User: The target is a DUF995 domain-containing protein from Burkholderiaceae, possibly just one domain of it: MIGVLLLAGAALAQTSPANKPIESTHRAGPNGLEGWIESYPFEDGQSYPTTLVIAQGRYVIRRIKGDPFVWRWMFWENGKQVAYQTGSLHFNLWCVLVDIPSGRELAHHDCYRELADDAPAWVKSLQDAR

The starting binder is a nanobody, numbered sequentially along its chain: QVQLVESGGGLVQPGGSLRLSCVASGFTSNDYLMNWFRQAPGKEREFVAGVRGVTGITYYADSVKGRFTVSRDDAKNTVYLQMNSLKPEDTGVYYCKRFDFTLLRVLWGQGTQVTVSS

Here is the predicted structure of the unmutated complex.
Amino acid sequence: MIGVLLLAGAALAQTSPANKPIESTHRAGPNGLEGWIESYPFEDGQSYPTTLVIAQGRYVIRRIKGDPFVWRWMFWENGKQVAYQTGSLHFNLWCVLVDIPSGRELAHHDCYRELADDAPAWVKSLQDAR
Amino acid sequence: QVQLVESGGGLVQPGGSLRLSCVASGFTSNDYLMNWFRQAPGKEREFVAGVRGVTGITYYADSVKGRFTVSRDDAKNTVYLQMNSLKPEDTGVYYCKRFDFTLLRVLWGQGTQVTVSS
Repeated sequence: MIGVLLLAGAALAQTSPANKPIESTHRAGPNGLEGWIESYPFEDGQSYPTTLVIAQGRYVIRRIKGDPFVWRWMFWENGKQVAYQTGSLHFNLWCVLVDIPSGRELAHHDCYRELADDAPAWVKSLQDAR
Repeated sequence: QVQLVESGGGLVQPGGSLRLSCVASGFTSNDYLMNWFRQAPGKEREFVAGVRGVTGITYYADSVKGRFTVSRDDAKNTVYLQMNSLKPEDTGVYYCKRFDFTLLRVLWGQGTQVTVSS
């Protein structure tokens, strides 16, 4: 399992690339939180979603880099946590749960296949988030 | 400066084997996805198999699991697709595609034809 600091992206938040990313619509969360996806333009003329950004007030508090992409995401537990899907377009899709205040990974779950009936609630909710 | 070149396609009977190569030149990092796609006439291009450069983890479409294997020779900057137990349904043009996250580039090779026919 990759360490929490790597998933939290603290070091990466200090090294913005020269090209400006395209931001998804910002989604409001509880307690003044908001989140959005940063997609970076590639030379093929398309942008690919690589980073989930969580902010509170006017300050970015988490930058979560996908492995290699970030797809669906949602706030969980009244904004104490964020859940997201990471992986490629075609294979290796993981659902990951992160504690927002600490940046620590709390859980992960294989999300490539159809979920079992006893899958955790946060996983099932994430698959419906869009 | 950067280039992907596929090779190794051909005509083979059902049950036969082929090994495709994708040679990547001009790249300097392992932060990539390298995927094989195929396209049959009149069909959309479909994912076949791939590898994540940083981890070496390989992945396969359900239709090829157990028959196809991705491998690498990093010294030659080459990704291989070993195709065994070939079926007529495997016929198509095979392309390698690279997402390079250091260069922020997506490249396709020109393709190599695979024909599985009696």

Where do they meet?

Reply: The nanobody's CDR3 lies against the target's aromatic F42, Y48 and F69 and acidic E43 and D44. CDR2 meets the target loop carrying D67 and P68, while framework F47 rests on target H90 and F91. All structures and binding changes here are computational predictions, not observations.

User: What happens with F to A at position 101, in CDR3?

Reply: It is predicted to destabilize the complex severely. Binder F101 packs against target F42, P68 and F69, and with alanine no reliable pose emerges. A methyl group probably leaves too much of that hydrophobic patch uncovered.

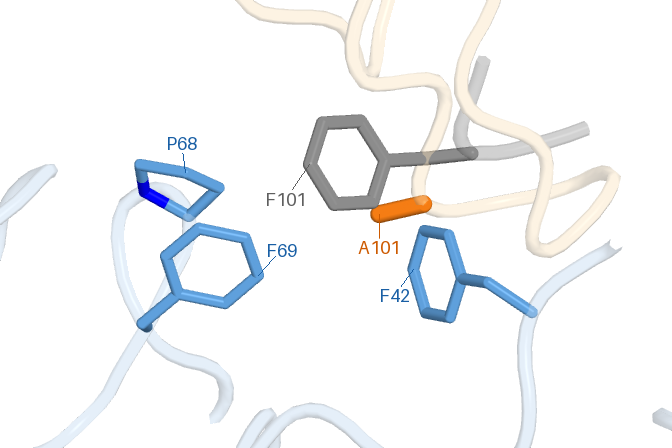
F to A at position 101 near target F42, P68 and F69, with the old side chain gray, the new one orange and target residues blue. Here and below, any dashes link polar atoms that lie close in one sampled model; the text follows the consensus of the predictions, so the two can differ.

User: What about N to Q at position 35, in CDR1, with F to L at position 99, in CDR3?

Reply: Predicted affinity is about unchanged, so the starting design stays. Leucine keeps phenylalanine's contacts with target Y48 and F69, and glutamine, like asparagine, only grazes the target. The pose shifts, and binder L33 loses its packing on target P68 and F69.

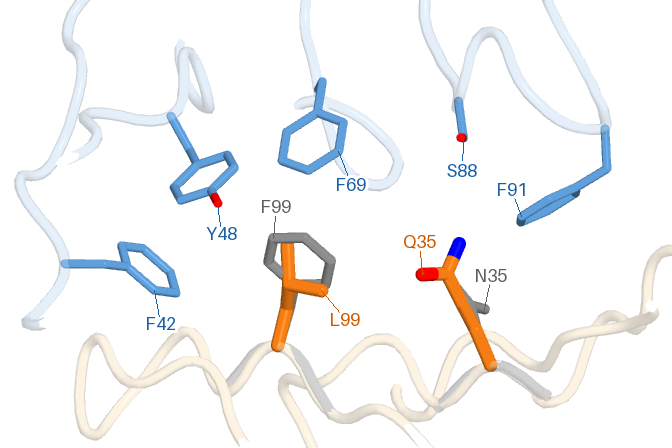
N to Q at position 35 and F to L at position 99, with the old binder overlaid on the new pose, near target F42, Y48, F69, S88 and F91.

User: And I to R at position 57, in CDR2?

Reply: This is expected to help, and the variant becomes the best design so far. Isoleucine has no lasting target contact, whereas arginine forms a salt bridge with target D67. That charge pairing seems to outweigh the loss of binder L33's packing on target F69.

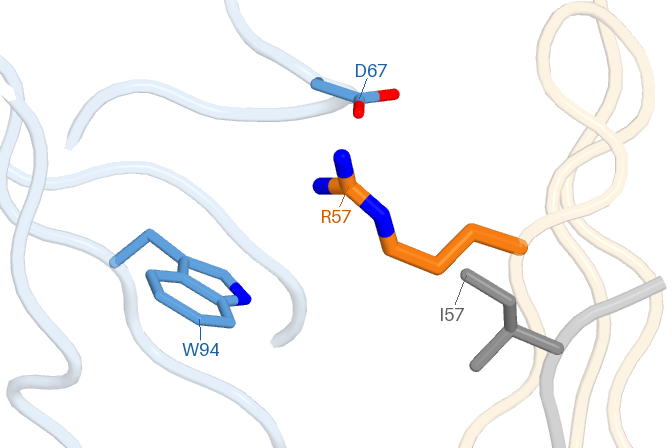
I to R at position 57, beside target D67 and W94.

User: Building on that, how does F to T at position 101 fare?

Reply: Predicted affinity decreases sharply. The phenylalanine contacts target F42, T50, P68 and F69, but threonine yields no dependable pose. Being small and polar, it is probably a poor replacement for the ring.

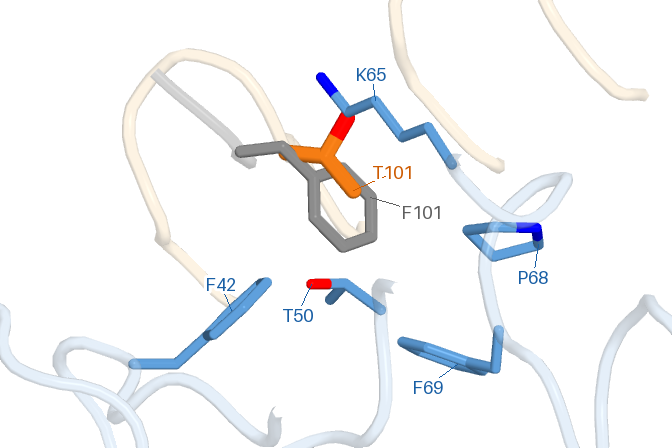
F to T at position 101, with target F42, T50, K65, P68 and F69.

User: What does D to S at position 31, in CDR1, do?

Reply: It is expected to hurt. The aspartate just brushes target K65, and serine makes no consistent contact. So light a touch explains little, though losing a negative charge near lysine may matter.

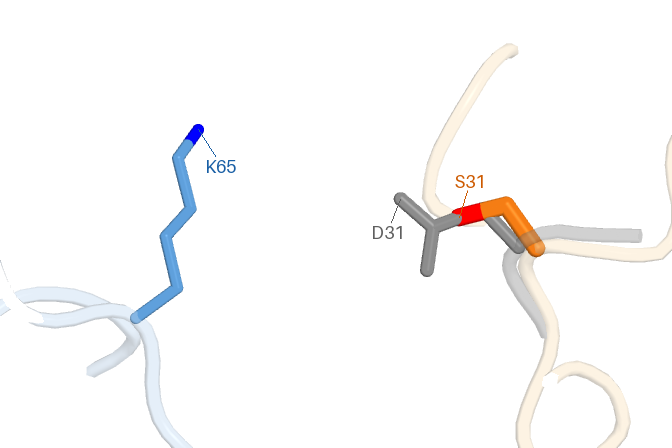
D to S at position 31, near target K65.

User: And L to M at position 33, also in CDR1?

Reply: Predicted affinity holds about steady, and the leucine stays. Methionine packs against target P68, F69 and S88, which leucine only skims, but the closer contact brings no evident gain.

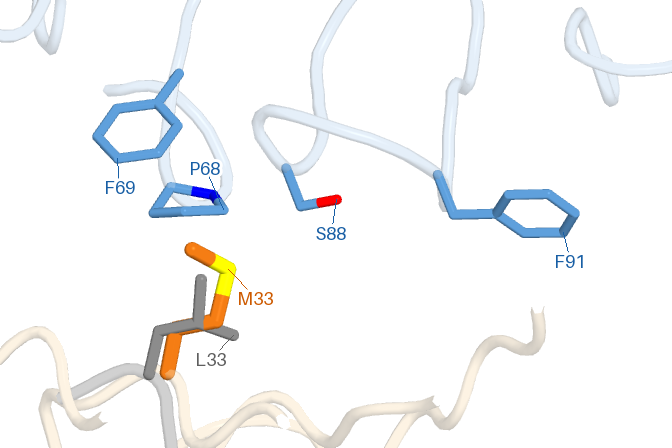
L to M at position 33, among target P68, F69, S88 and F91.

User: What about R to Y at position 52, in CDR2?

Reply: The substitution is predicted to stabilize the complex and is carried forward. Arginine's salt bridge with target D67 goes, but tyrosine keeps the contact with P68, packs on D67 and hydrogen-bonds to target K65. Binder T55 gains a hydrogen bond and packing with D67, and binder L33 regains target F69, although framework F37 and F47 lose target H90. With binder R57 already pairing with D67, a ring bearing a hydroxyl may suit this loop better than another positive charge.

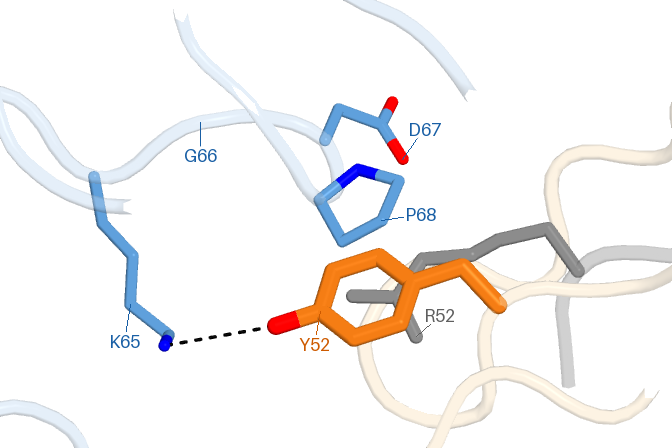
R to Y at position 52, against target K65, G66, D67 and P68.

User: How about N to R at position 35 with V to L at position 106, in CDR3?

Reply: Together they are predicted to destabilize the complex, so both are dropped. Arginine, like asparagine, hardly reaches target S88. Leucine retains valine's packing on target F42 and D44 and adds a backbone hydrogen bond to E43. These contacts don't explain the decline, and neither substitution can be singled out.

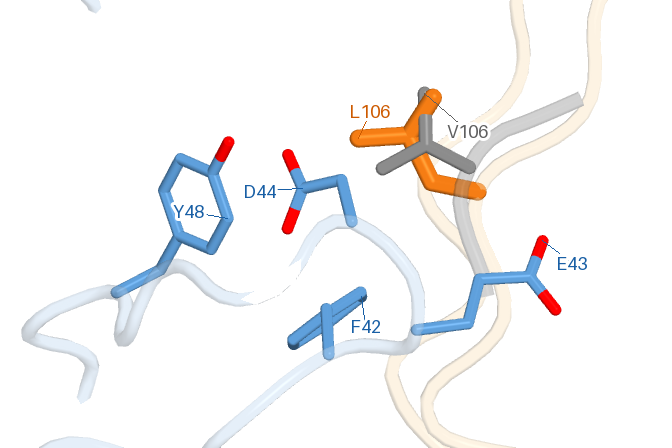
V to L at position 106, with target F42, E43, D44 and Y48.

User: And T to S at position 55, in CDR2, with F to M at position 99?

Reply: Predicted affinity increases, making this the best design so far. Serine keeps threonine's hydrogen bond to target D67 while giving up its packing there. Methionine contacts target F69 as well as the F42 and Y48 that phenylalanine touches. Its flexible chain may fit better among those rings, but the gain belongs to the pair.

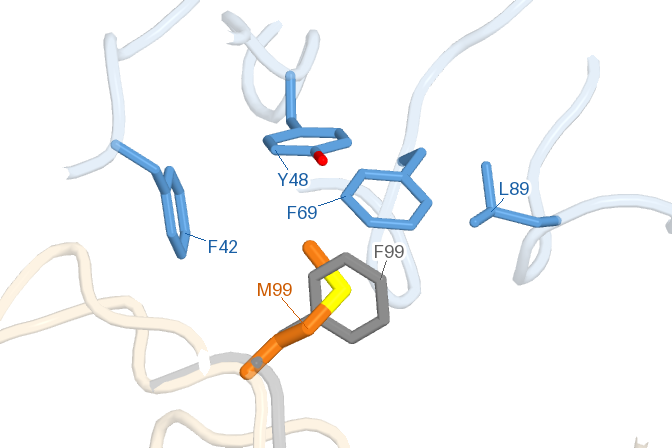
F to M at position 99, among target F42, Y48, F69 and L89.

User: What follows from Y to D at position 52?

Reply: This is expected to hurt badly. Tyrosine engages target K65, D67 and P68, whereas aspartate gives no trustworthy pose. It removes the ring and puts negative charge near D67, which is probably repulsive.

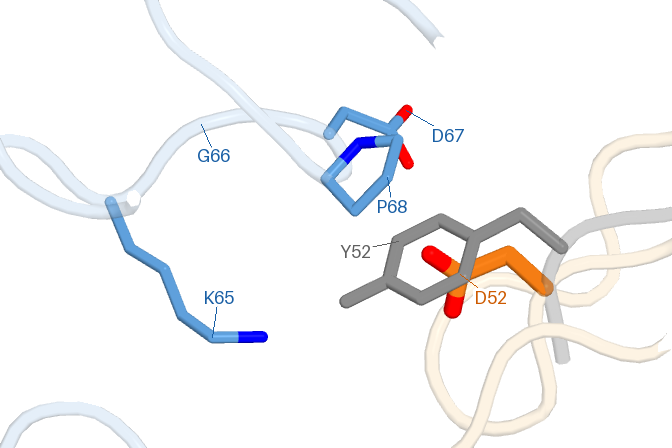
Y to D at position 52, by target K65, G66, D67 and P68.

User: What about R to N at position 57 with L to I at position 104, in CDR3?

Reply: Predicted affinity decreases, and neither is kept. Asparagine offers a hydrogen bond to target D67 in place of arginine's salt bridge and its packing on D67 and W94. Isoleucine preserves contact with target N19, Y40 and F42 but loses the backbone-to-backbone hydrogen bond with E43. Either loss could be responsible.

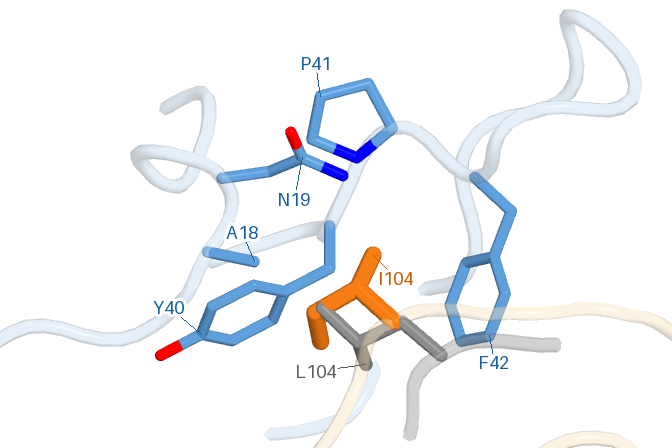
L to I at position 104, alongside target A18, N19, Y40, P41 and F42.

User: And S to R at position 55?

Reply: The variant is predicted to destabilize the complex. Arginine forms a salt bridge with target E105 but gives up serine's hydrogen bond to target D67. A short hydroxyl side chain, as in serine or threonine, seems better placed for this loop.

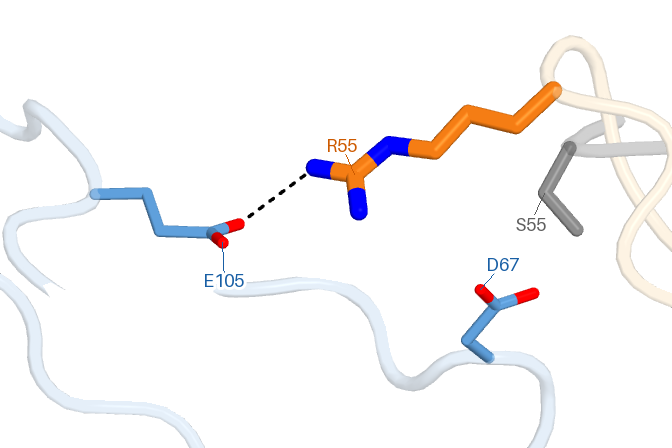
S to R at position 55, with target D67 and E105.

User: How does V to H at position 106 do?

Reply: It is expected to help and joins the best design so far. Valine here contacts only target F42. Histidine packs on F42 and Y48, hydrogen-bonds to D44 and Y48, and adds a backbone hydrogen bond to E43. A polar ring appears to suit this mixed aromatic and acidic surface, even though binder R105 loses its salt bridge with E43 and binder L33 its contact with target F69.

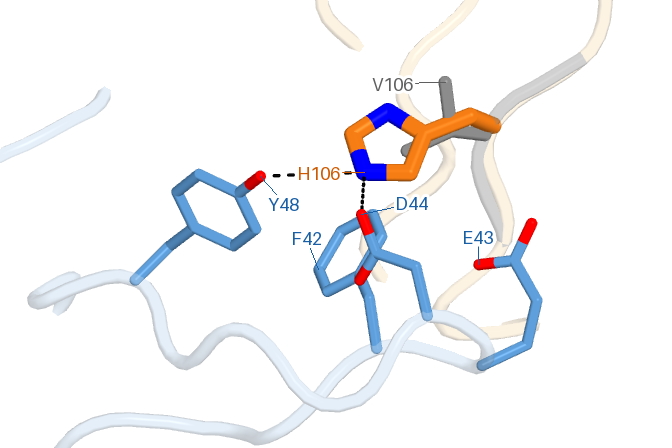
V to H at position 106, against target F42, E43, D44 and Y48.

User: What about L to K at position 104?

Reply: There is little change in predicted affinity, so leucine remains. Lysine keeps the packing on target Y40 and F42, presumably through its hydrocarbon stem, and the backbone hydrogen bond with E43, but loses A18. Binder R105 regains its salt bridge with E43 while binder H106 loses its backbone bond there, changes that may cancel.

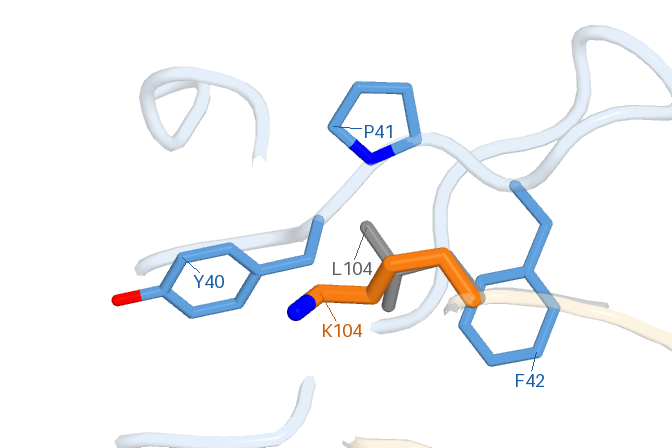
L to K at position 104, with the old binder overlaid on the new pose, near target Y40, P41 and F42.

User: And F to V at position 101?

Reply: Predicted affinity decreases. Valine only grazes target F42 and T50 and misses the P68 and F69 that phenylalanine covers, while binder L104 loses target A18. Hydrophobicity without the ring's reach is apparently insufficient.

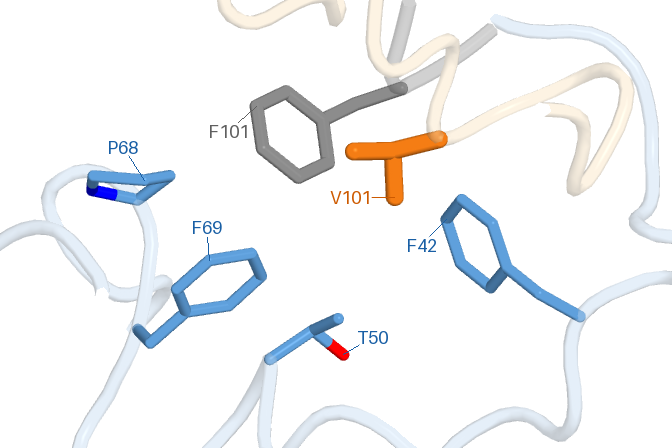
F to V at position 101, facing target F42, T50, P68 and F69.

User: Which design comes out best overall?

Reply: The one carrying Y52, S55, R57, M99 and H106, whose predicted affinity is far above the start's and whose interface is confidently modelled: QVQLVESGGGLVQPGGSLRLSCVASGFTSNDYLMNWFRQAPGKEREFVAGVYGVSGRTYYADSVKGRFTVSRDDAKNTVYLQMNSLKPEDTGVYYCKRMDFTLLRHLWGQGTQVTVSS

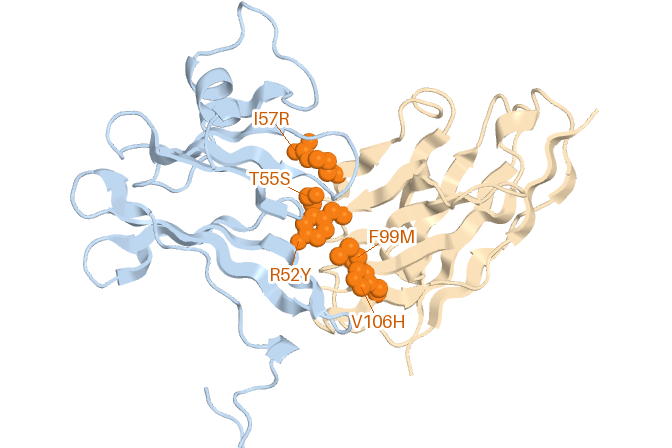
The final complex, with the target pale blue, the binder pale orange and side chains that differ from the start as orange spheres.

User: What does this target want from a binder?

Reply: The predictions favor a large hydrophobic ring at binder position 101, covering target F42, T50, P68 and F69. Beside it, they favor a hydrophobic residue such as methionine at 99, leucine or lysine at 104 with its backbone bonded to target E43, and histidine at 106 for target D44 and Y48.

Around target K65, D67 and P68, they favor the binder's tyrosine at 52, a small hydroxyl side chain at 55, arginine at 57 and aspartate at 31. They argue against smaller residues at 101, aspartate at 52, arginine at 55 and serine at 31. Extra contacts alone, as with methionine at 33, need not raise predicted affinity.